Mutating a helical minibinder against a STAS/SEC14 domain protein

The starting design was a minibinder of 63 residues that laid two helices against a largely helical, hydrophobic surface of its target, a STAS/SEC14 domain-containing protein from Neoroseomonas. All structures and outcomes here were predicted by computer rather than measured, and real binding may differ.

Target sequence, possibly one domain of the protein: MFEIMTESSPELLAIRVSGRLSKADYARIIPWLDEQLARHPHPAMVVDMRDFHGWDGAGALFEDARFGLTHRGDLRRVAMIGDRTWQSWLATLFAPFMKTELRYFERAEVERAWDWARGPVRAAP

Starting binder sequence: DEEFERRMAAYAAEIGAIIEEFDEAEERGGSEAARQELLARLRRAVREMVEYFLDYEERRRQQ

In silico complex, binder last:
């Protein structure tokens, strides 16, 4: 399931992912994500995937890829926090197709993930 | 578009299967060579899915 974290603000979207994700989970979170991206150009994002166990079917994975590719230039930075090697691999493999900087952080690096997502890129263009 | 949905679902299923193979290999203590083979397969599957998506988006915008 997805949870919108209380740390979220217009300039930084923060989501926690837990368990297996279904298409229904994406149908619930995508409207919120679309609204945030429509309201503020290029927010940063934190995705906490430490309790994420994968997709419940190919349809859910497809919805994830569709959203990411549709918005591949709409985020300033994406910090992904996870525990699984395949999560790191997917981040690395999608990064060349994104206009957004994606970084993967391990459980020991959670504070660095938040610091990087909030970092000086907010200063001036 | 029913064809687009079908094709993307197939790519997603392939990627999901490779991820499951990786988890199983990690549990067994697979070799670095096995890990590199799985990564190579995943890289190719991701590239193919992304290229198909982006080509579809471009063709749709021209209509």
């Amino acid at each position: 399931m997805f949870e919108i974290m209380t740390e979220s603000s217009p300039e930084l979207l923060a989501i926690r992912v837990s368990g297996r994700l279904s298409k229904a989970d994406y149908a619930r979170i995508i409207p919120w994500l679309d609204e945030q991206l429509a309201r503020h150009p290029h927010p940063a994002m934190v995705v906490d995937m430490r309790d994420f166990h994968g997709w419940d079917g190919a349809g859910a994975l497809f919805e994830d890829a569709r959203f990411g590719l549709t918005h591949r230039g709409d985020l300033r930075r994406v910090a992904m926090i996870g525990d699984r090697t395949w999560q790191s691999w997917l981040a690395t493999l999608f990064a060349p197709f994104m206009k957004t900087e994606l970084r993967y952080f391990e459980r020991a690096e959670v504070e660095r993930a938040w610091d990087w997502a909030r970092g000086p890129v907010r200063a001036a263009p | 578009d029913e064809e687009f949905e079908r094709r993307m679902a197939a790519y997603a299923a392939e990627i999901g299967a490779i991820i499951e193979e990786f988890d199983e290999a990690e549990e067994r203590g697979g070799s670095e060579a096995a890990r590199q083979e799985l990564l190579a397969r995943l890289r190719r599957a991701v590239r193919e899915m992304v290229e198909y998506f982006l080509d579809y988006e471009e063709r749709r915008r021209q209509q």

On the binder's first helix, F4, E5, M8 and A12 gathered around target F62, while I15 touched target L61. Further along, binder I19 and F22 lay against target W86 and its neighbors. The second helix ran back with L39, L42, V46, V50 and F53 covering target W89, L93, F94, F97 and L69. Salt bridges joined binder E5, D23 and E57 to target R66, R84 and R72, respectively. Each step mutated the best design so far, called the reference, and was ranked against it.

The first step combined I15→N with E57→H, and the variant ranked much lower than the starting design. No reliable bound arrangement was predicted for it. Asparagine put a polar amide where isoleucine had met target L61, and histidine removed the negative charge that had paired with target R72. Either loss could have mattered, and the pair did not reveal which.

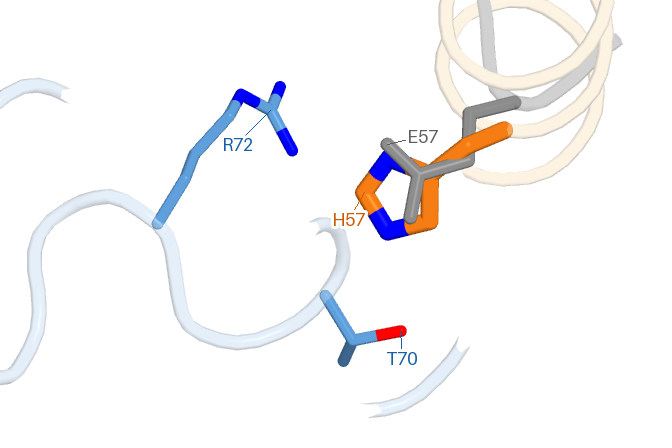
E57→H overlaid on the reference pose near target T70 and R72, with the old side chain in gray, the new one in orange and target residues in blue. Each close-up shows one of several predicted models, with close polar atoms joined by dashes; the text goes by what most predictions agree on, which may be fewer bonds.

For F53→Y with E57→M, both in the second helix, the predicted effect was negative. Tyrosine kept the contact with target L69 and added a hydrogen bond to target T70, but no longer touched target R66. Methionine gave up the salt bridge to target R72 without finding another partner, and binder F4 lost its contact with target F62. The new hydrogen bond apparently did not make up for these losses.

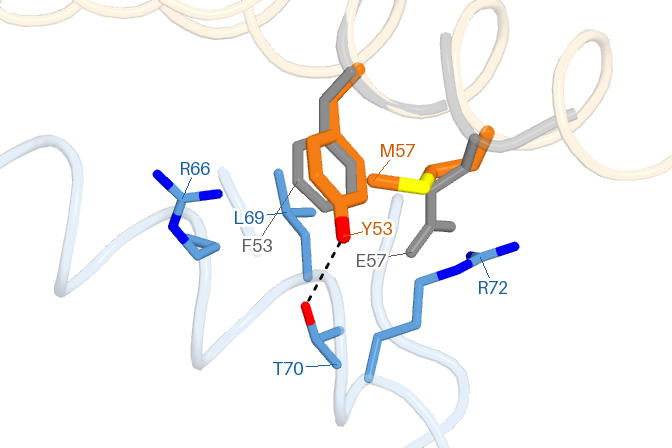
F53→Y and E57→M beside target R66, L69, T70 and R72.

Next came I19→P and L54→F, which ranked far lower. Binder I19 had rested on target W86 and L90, and binder L54 on target R72, but the variant could not be placed with confidence. Proline lacks the backbone amide hydrogen that a helix uses for bonding, so disruption of the first helix was a plausible cause. The bulkier residue at position 54 may also have contributed.

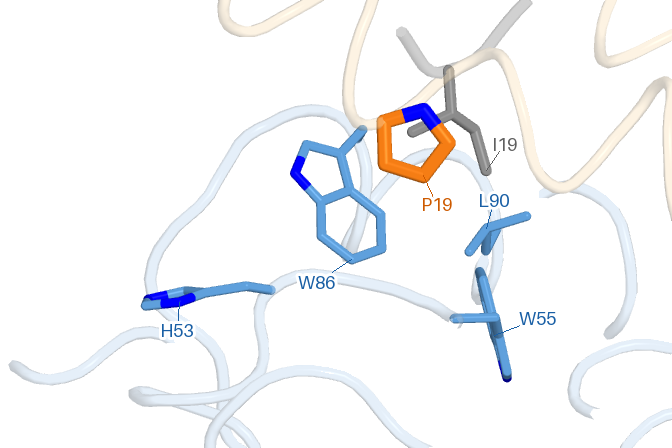
I19→P with target H53, W55, W86 and L90.

The mutations M8→D and V46→E together had a strongly negative predicted effect. Methionine had lain against target F62 and valine against target L93 and F94. With both replaced, the binder's position became uncertain. A carboxylate is costly to strip of water, and these nonpolar partners offered no compensating charge, which probably explained the result.

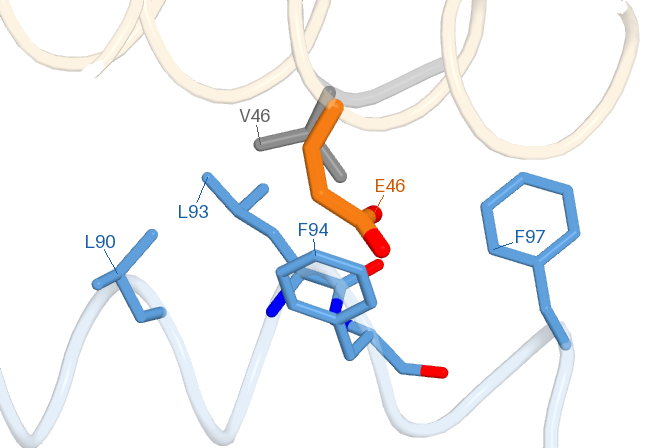
V46→E overlaid on the reference pose, among target L90, L93, F94 and F97.

The single mutation E57→L ranked much lower. The salt bridge to target R72 disappeared, and leucine made no lasting contact with the target, suggesting that an acid suited this position better than a hydrocarbon. The bridge was unlikely to be the whole explanation, however, because the earlier variant carrying E57→M had also lacked it and had fallen less far.

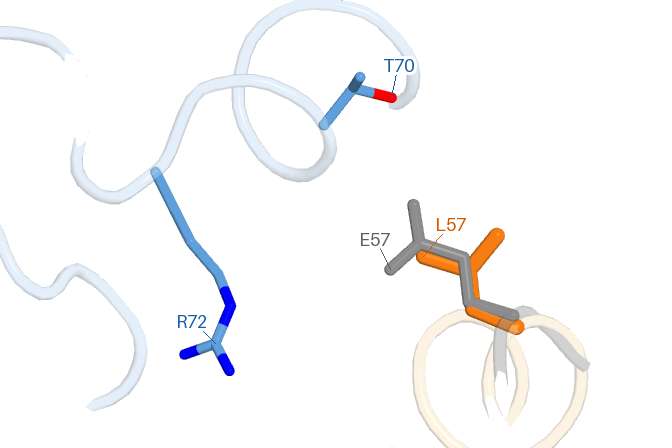
E57→L near target T70 and R72.

With F4→N, near the start of the first helix, the predicted effect was large and negative. Phenylalanine had packed against target F62, whereas the smaller, polar asparagine found no steady partner. The salt bridge from binder E57 to target R72 was lost too. The aromatic contact may therefore have helped to seat the end of the binder where its two termini lay.

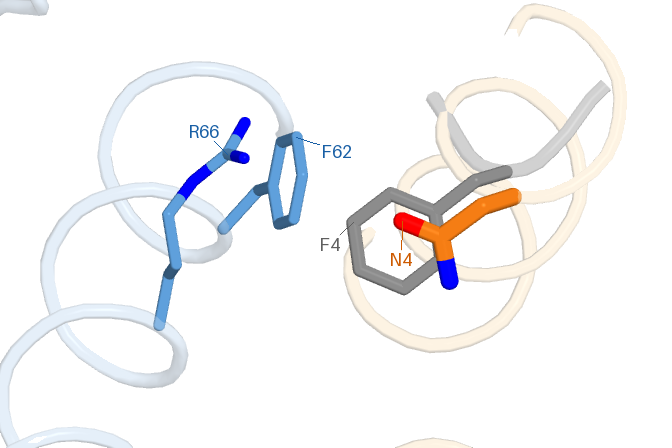
F4→N beside target F62 and R66.

In the second helix, R43→F ranked far below the reference. Arginine had touched target L93, and a phenylalanine might seem a natural partner for a leucine, yet no dependable complex emerged. The contacts did not explain this. One possibility was that the site needed a flexible chain with a water-compatible tip, which a rigid ring could not supply.

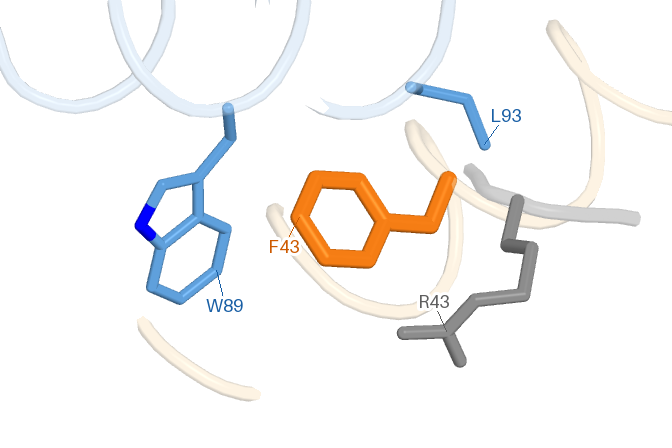
R43→F with target W89 and L93.

Pairing F22→Y with R47→N gave a much lower rank. Binder F22 had contacted target T85, W86 and W89, and binder R47 had reached target F97. The variant's placement was too uncertain to assign new contacts. The added hydroxyl may have been hard to accommodate, or asparagine may have been too short to replace arginine. The starting design remained the reference.

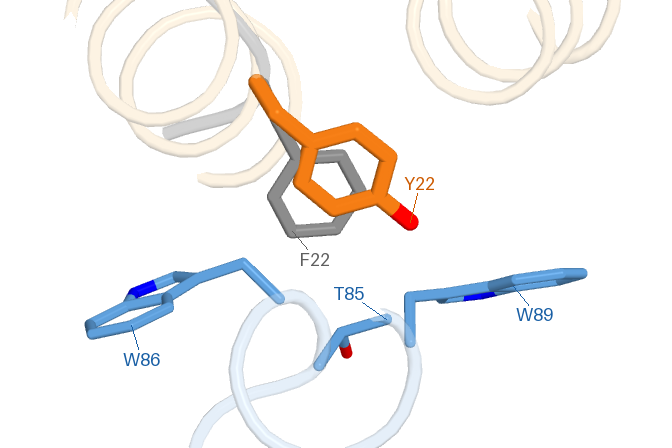
F22→Y among target T85, W86 and W89.

The next step, A9→L in the first helix, ranked higher. Alanine had only grazed target A58 and F62, while leucine packed against both. The longer side chain probably buried more nonpolar surface, extending the cluster around target F62 with a residue well suited to a helix. As the only mutation in this step, it could be credited with the gain, and it was carried forward in the new reference.

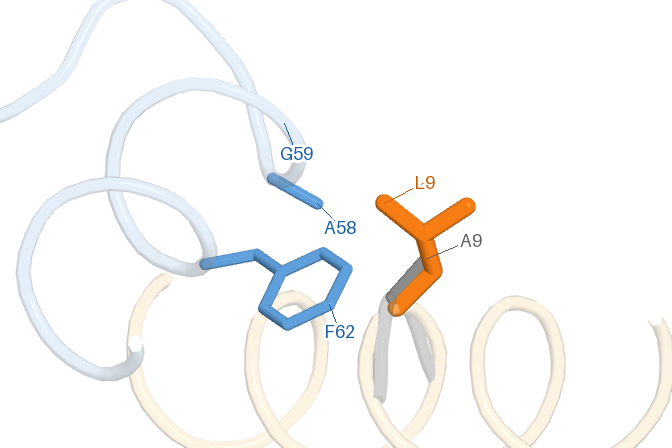
A9→L beside target A58, G59 and F62.

On that background, F22→T and E26→D had a positive predicted effect. Threonine, though much smaller than phenylalanine, still touched target T85, W86 and W89. Aspartate formed a hydrogen bond to target T85, where the longer glutamate had made no steady contact. Elsewhere, binder R35 settled against target W89, and the bridge from binder E57 to target R72 was lost, so a design could rise without it. Smaller side chains may have allowed a closer fit around target T85, but neither mutation was tested alone. Both joined A9→L in the reference.

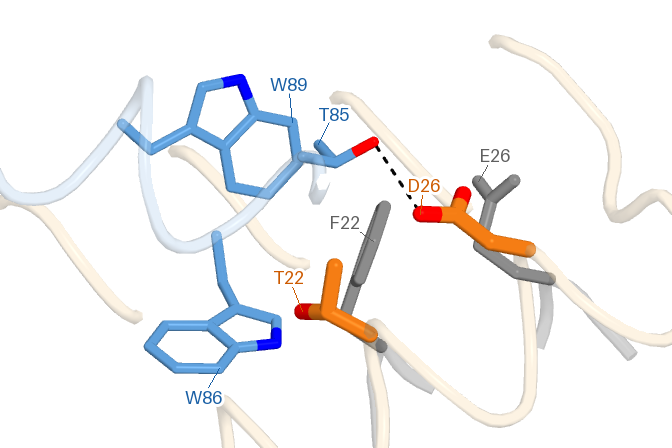
F22→T and E26→D with target T85, W86 and W89.

Combining G30→A, in the connecting loop, with L39→K, in the second helix, left the rank about the same. Position 30 had no steady target contact with either residue, and lysine took over leucine's packing on target W89, presumably through its methylene groups. Binder R47 gained a contact with target F97 as binder R35 lost its contact with target W89. Neither mutation was kept.

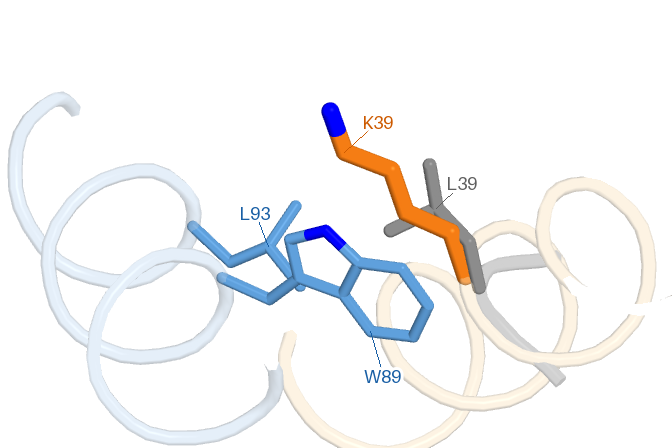
L39→K beside target W89 and L93.

The predicted effect of I19→V with F53→H was neutral. In the reference, I19 reached target W55, W86 and L90, of which the shorter valine retained only W86. Histidine kept target L69 but not R66, and the bridge from binder E57 to target R72 returned. The lost contacts may have been dispensable, or the bridge may have offset them. The reference stayed as it was.

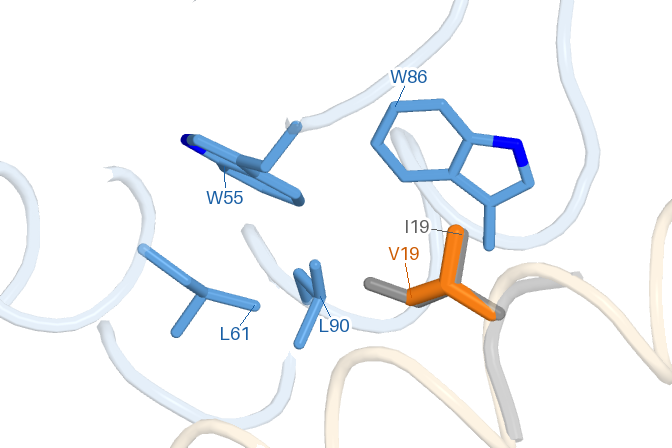
I19→V among target W55, L61, W86 and L90.

A variant carrying R35→M and L39→K ranked about level with the reference and was not adopted. Both new side chains lay against target W89, as the old ones had, and binder R47 again picked up target F97. This tryptophan seemed to accept charged and uncharged neighbors alike when they offered a length of hydrocarbon to its ring.

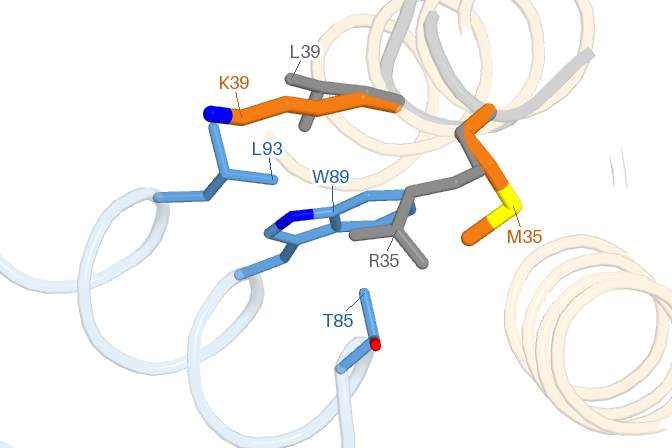
R35→M and L39→K near target T85, W89 and L93.

Tested alone, L39→K made no appreciable difference to the rank. Lysine preserved the contact with target W89, and nothing was gained or lost elsewhere. This isolated what the paired mutations had suggested: position 39 tolerated lysine but drew no evident benefit from it. Leucine was retained.

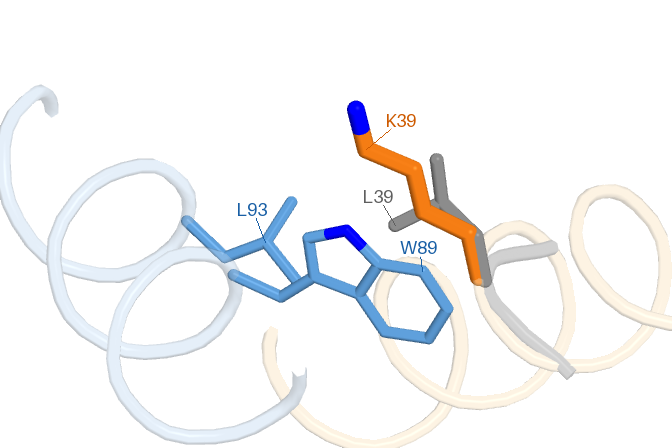
L39→K with target W89 and L93.

For R43→K, the predicted effect was also neutral, and arginine stayed. Lysine touched target L93 just as arginine had. Set beside the steep fall with phenylalanine, which came on the starting background, this suggested that a long, flexible, positively charged residue suited the position and that arginine's particular head group was unnecessary.

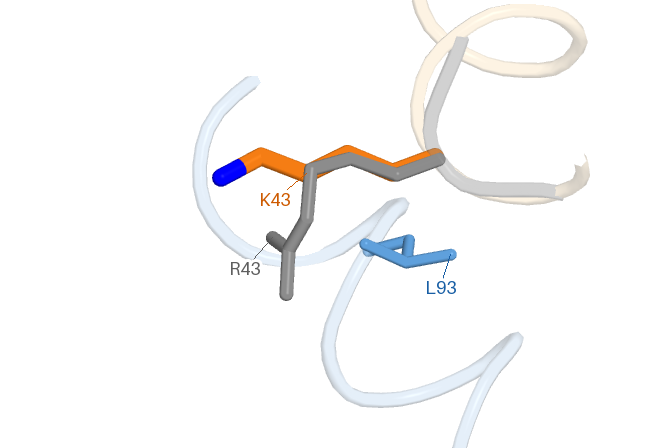
R43→K next to target L93.

Introducing A12→L together with F53→K sent the rank much lower. Alanine had fitted against target A58, L61 and F62, but leucine lost A58. Lysine held on to target L69, lost target R66 and brought its positive charge close to target R72. Binder I15, R35 and M49 also parted from target L61, W89 and A65, respectively. Leucine may have wedged the surfaces apart, and lysine may have been repelled by the arginine, but their shares could not be separated.

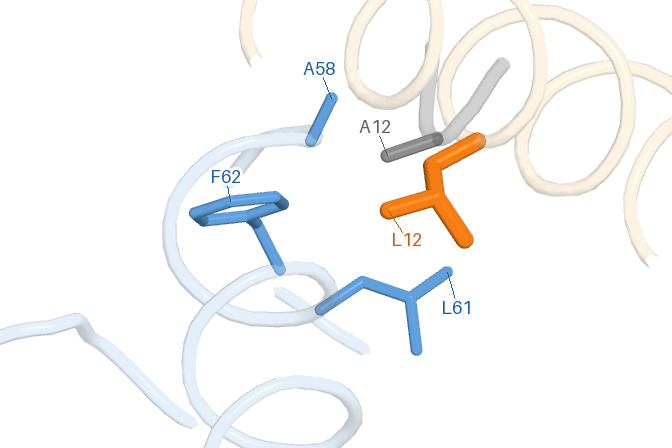
A12→L among target A58, L61 and F62.

The mutation V50→A ranked roughly the same as the reference. Alanine still touched target L69 and F97, although it no longer reached target F94. Binder R47 and E51 both gained contact with target F97, perhaps compensating for the missing methyl groups. With no advantage predicted, valine was kept.

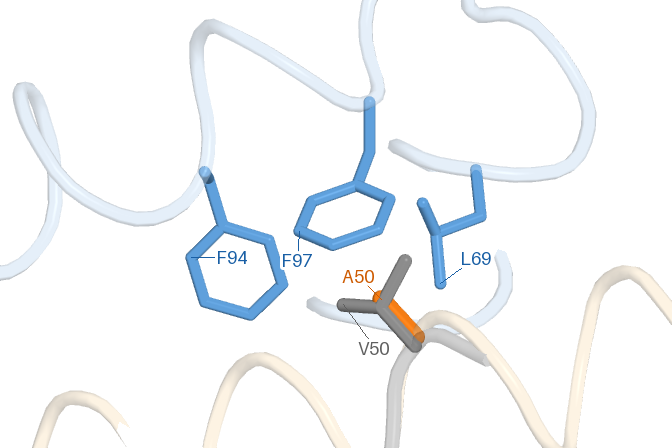
V50→A with target L69, F94 and F97.

Bringing I19→V and R43→K together left the rank essentially unchanged. Valine again kept target W86 while giving up W55 and L90, and lysine maintained the contact with target L93. No salt bridge returned this time, which strengthened the inference that isoleucine's extra reach was dispensable. The reference was not replaced.

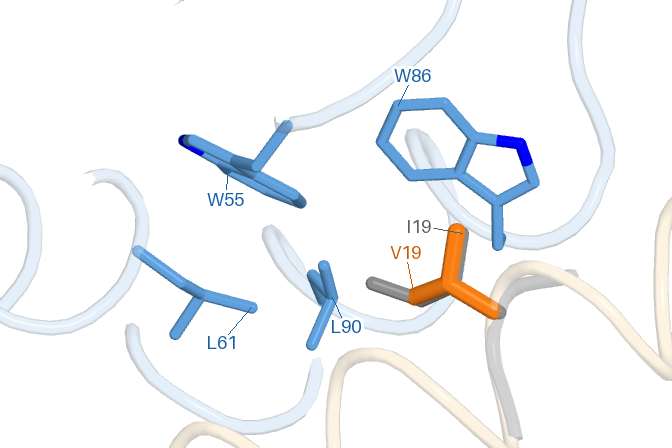
I19→V near target W55, L61, W86 and L90.

The best design overall carried A9→L, F22→T and E26→D. It ranked far higher than the starting design, and its interface was predicted with confidence. Beyond the contacts at the mutated positions, binder E20 formed a salt bridge with target R20, binder D23 added a hydrogen bond to target W86, and binder R35 and L38 lay against target W89.

Final binder sequence: DEEFERRMLAYAAEIGAIIEETDEADERGGSEAARQELLARLRRAVREMVEYFLDYEERRRQQ

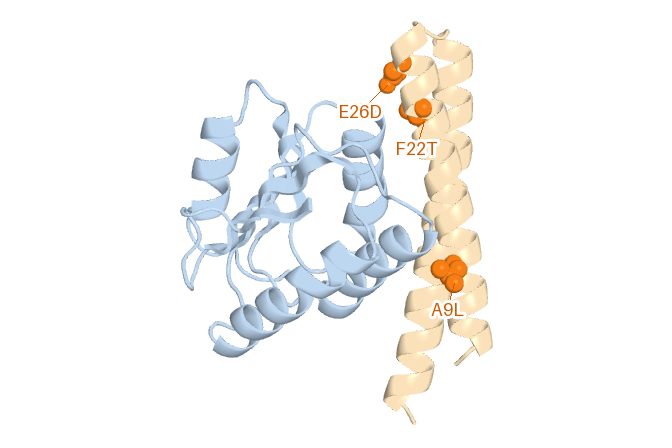
The whole final complex, with the target in pale blue, the binder in pale orange and the side chains from A9→L, F22→T and E26→D as orange spheres.

For this target, the predictions favored a broad nonpolar face with polar partners along its edge. Around target A58, L61 and F62, that meant an aromatic residue at binder position 4 and leucine at 9. Paired mutations also pointed, less firmly, to a small residue at 12 and hydrophobic ones at 8 and 15. Near target T85 and W86, isoleucine or valine served at binder position 19, and threonine at 22 with aspartate at 26 was favored as a pair. On the second helix, L42, V46, M49 and V50 covered the hydrophobic stretch around target L93 and F94. Binder position 50 tolerated alanine, 39 accepted leucine or lysine, and 43 accepted arginine or lysine.

The best-ranked design also kept acids near the target's arginines, including glutamate at binder position 57, even though its salt bridge came and went. The predictions argued most directly against asparagine at 4, phenylalanine at 43 and leucine at 57. On the evidence of paired mutations, they also favored avoiding proline within a helix, acids facing the hydrophobic patch, and a positive charge at binder position 53 beside target R72.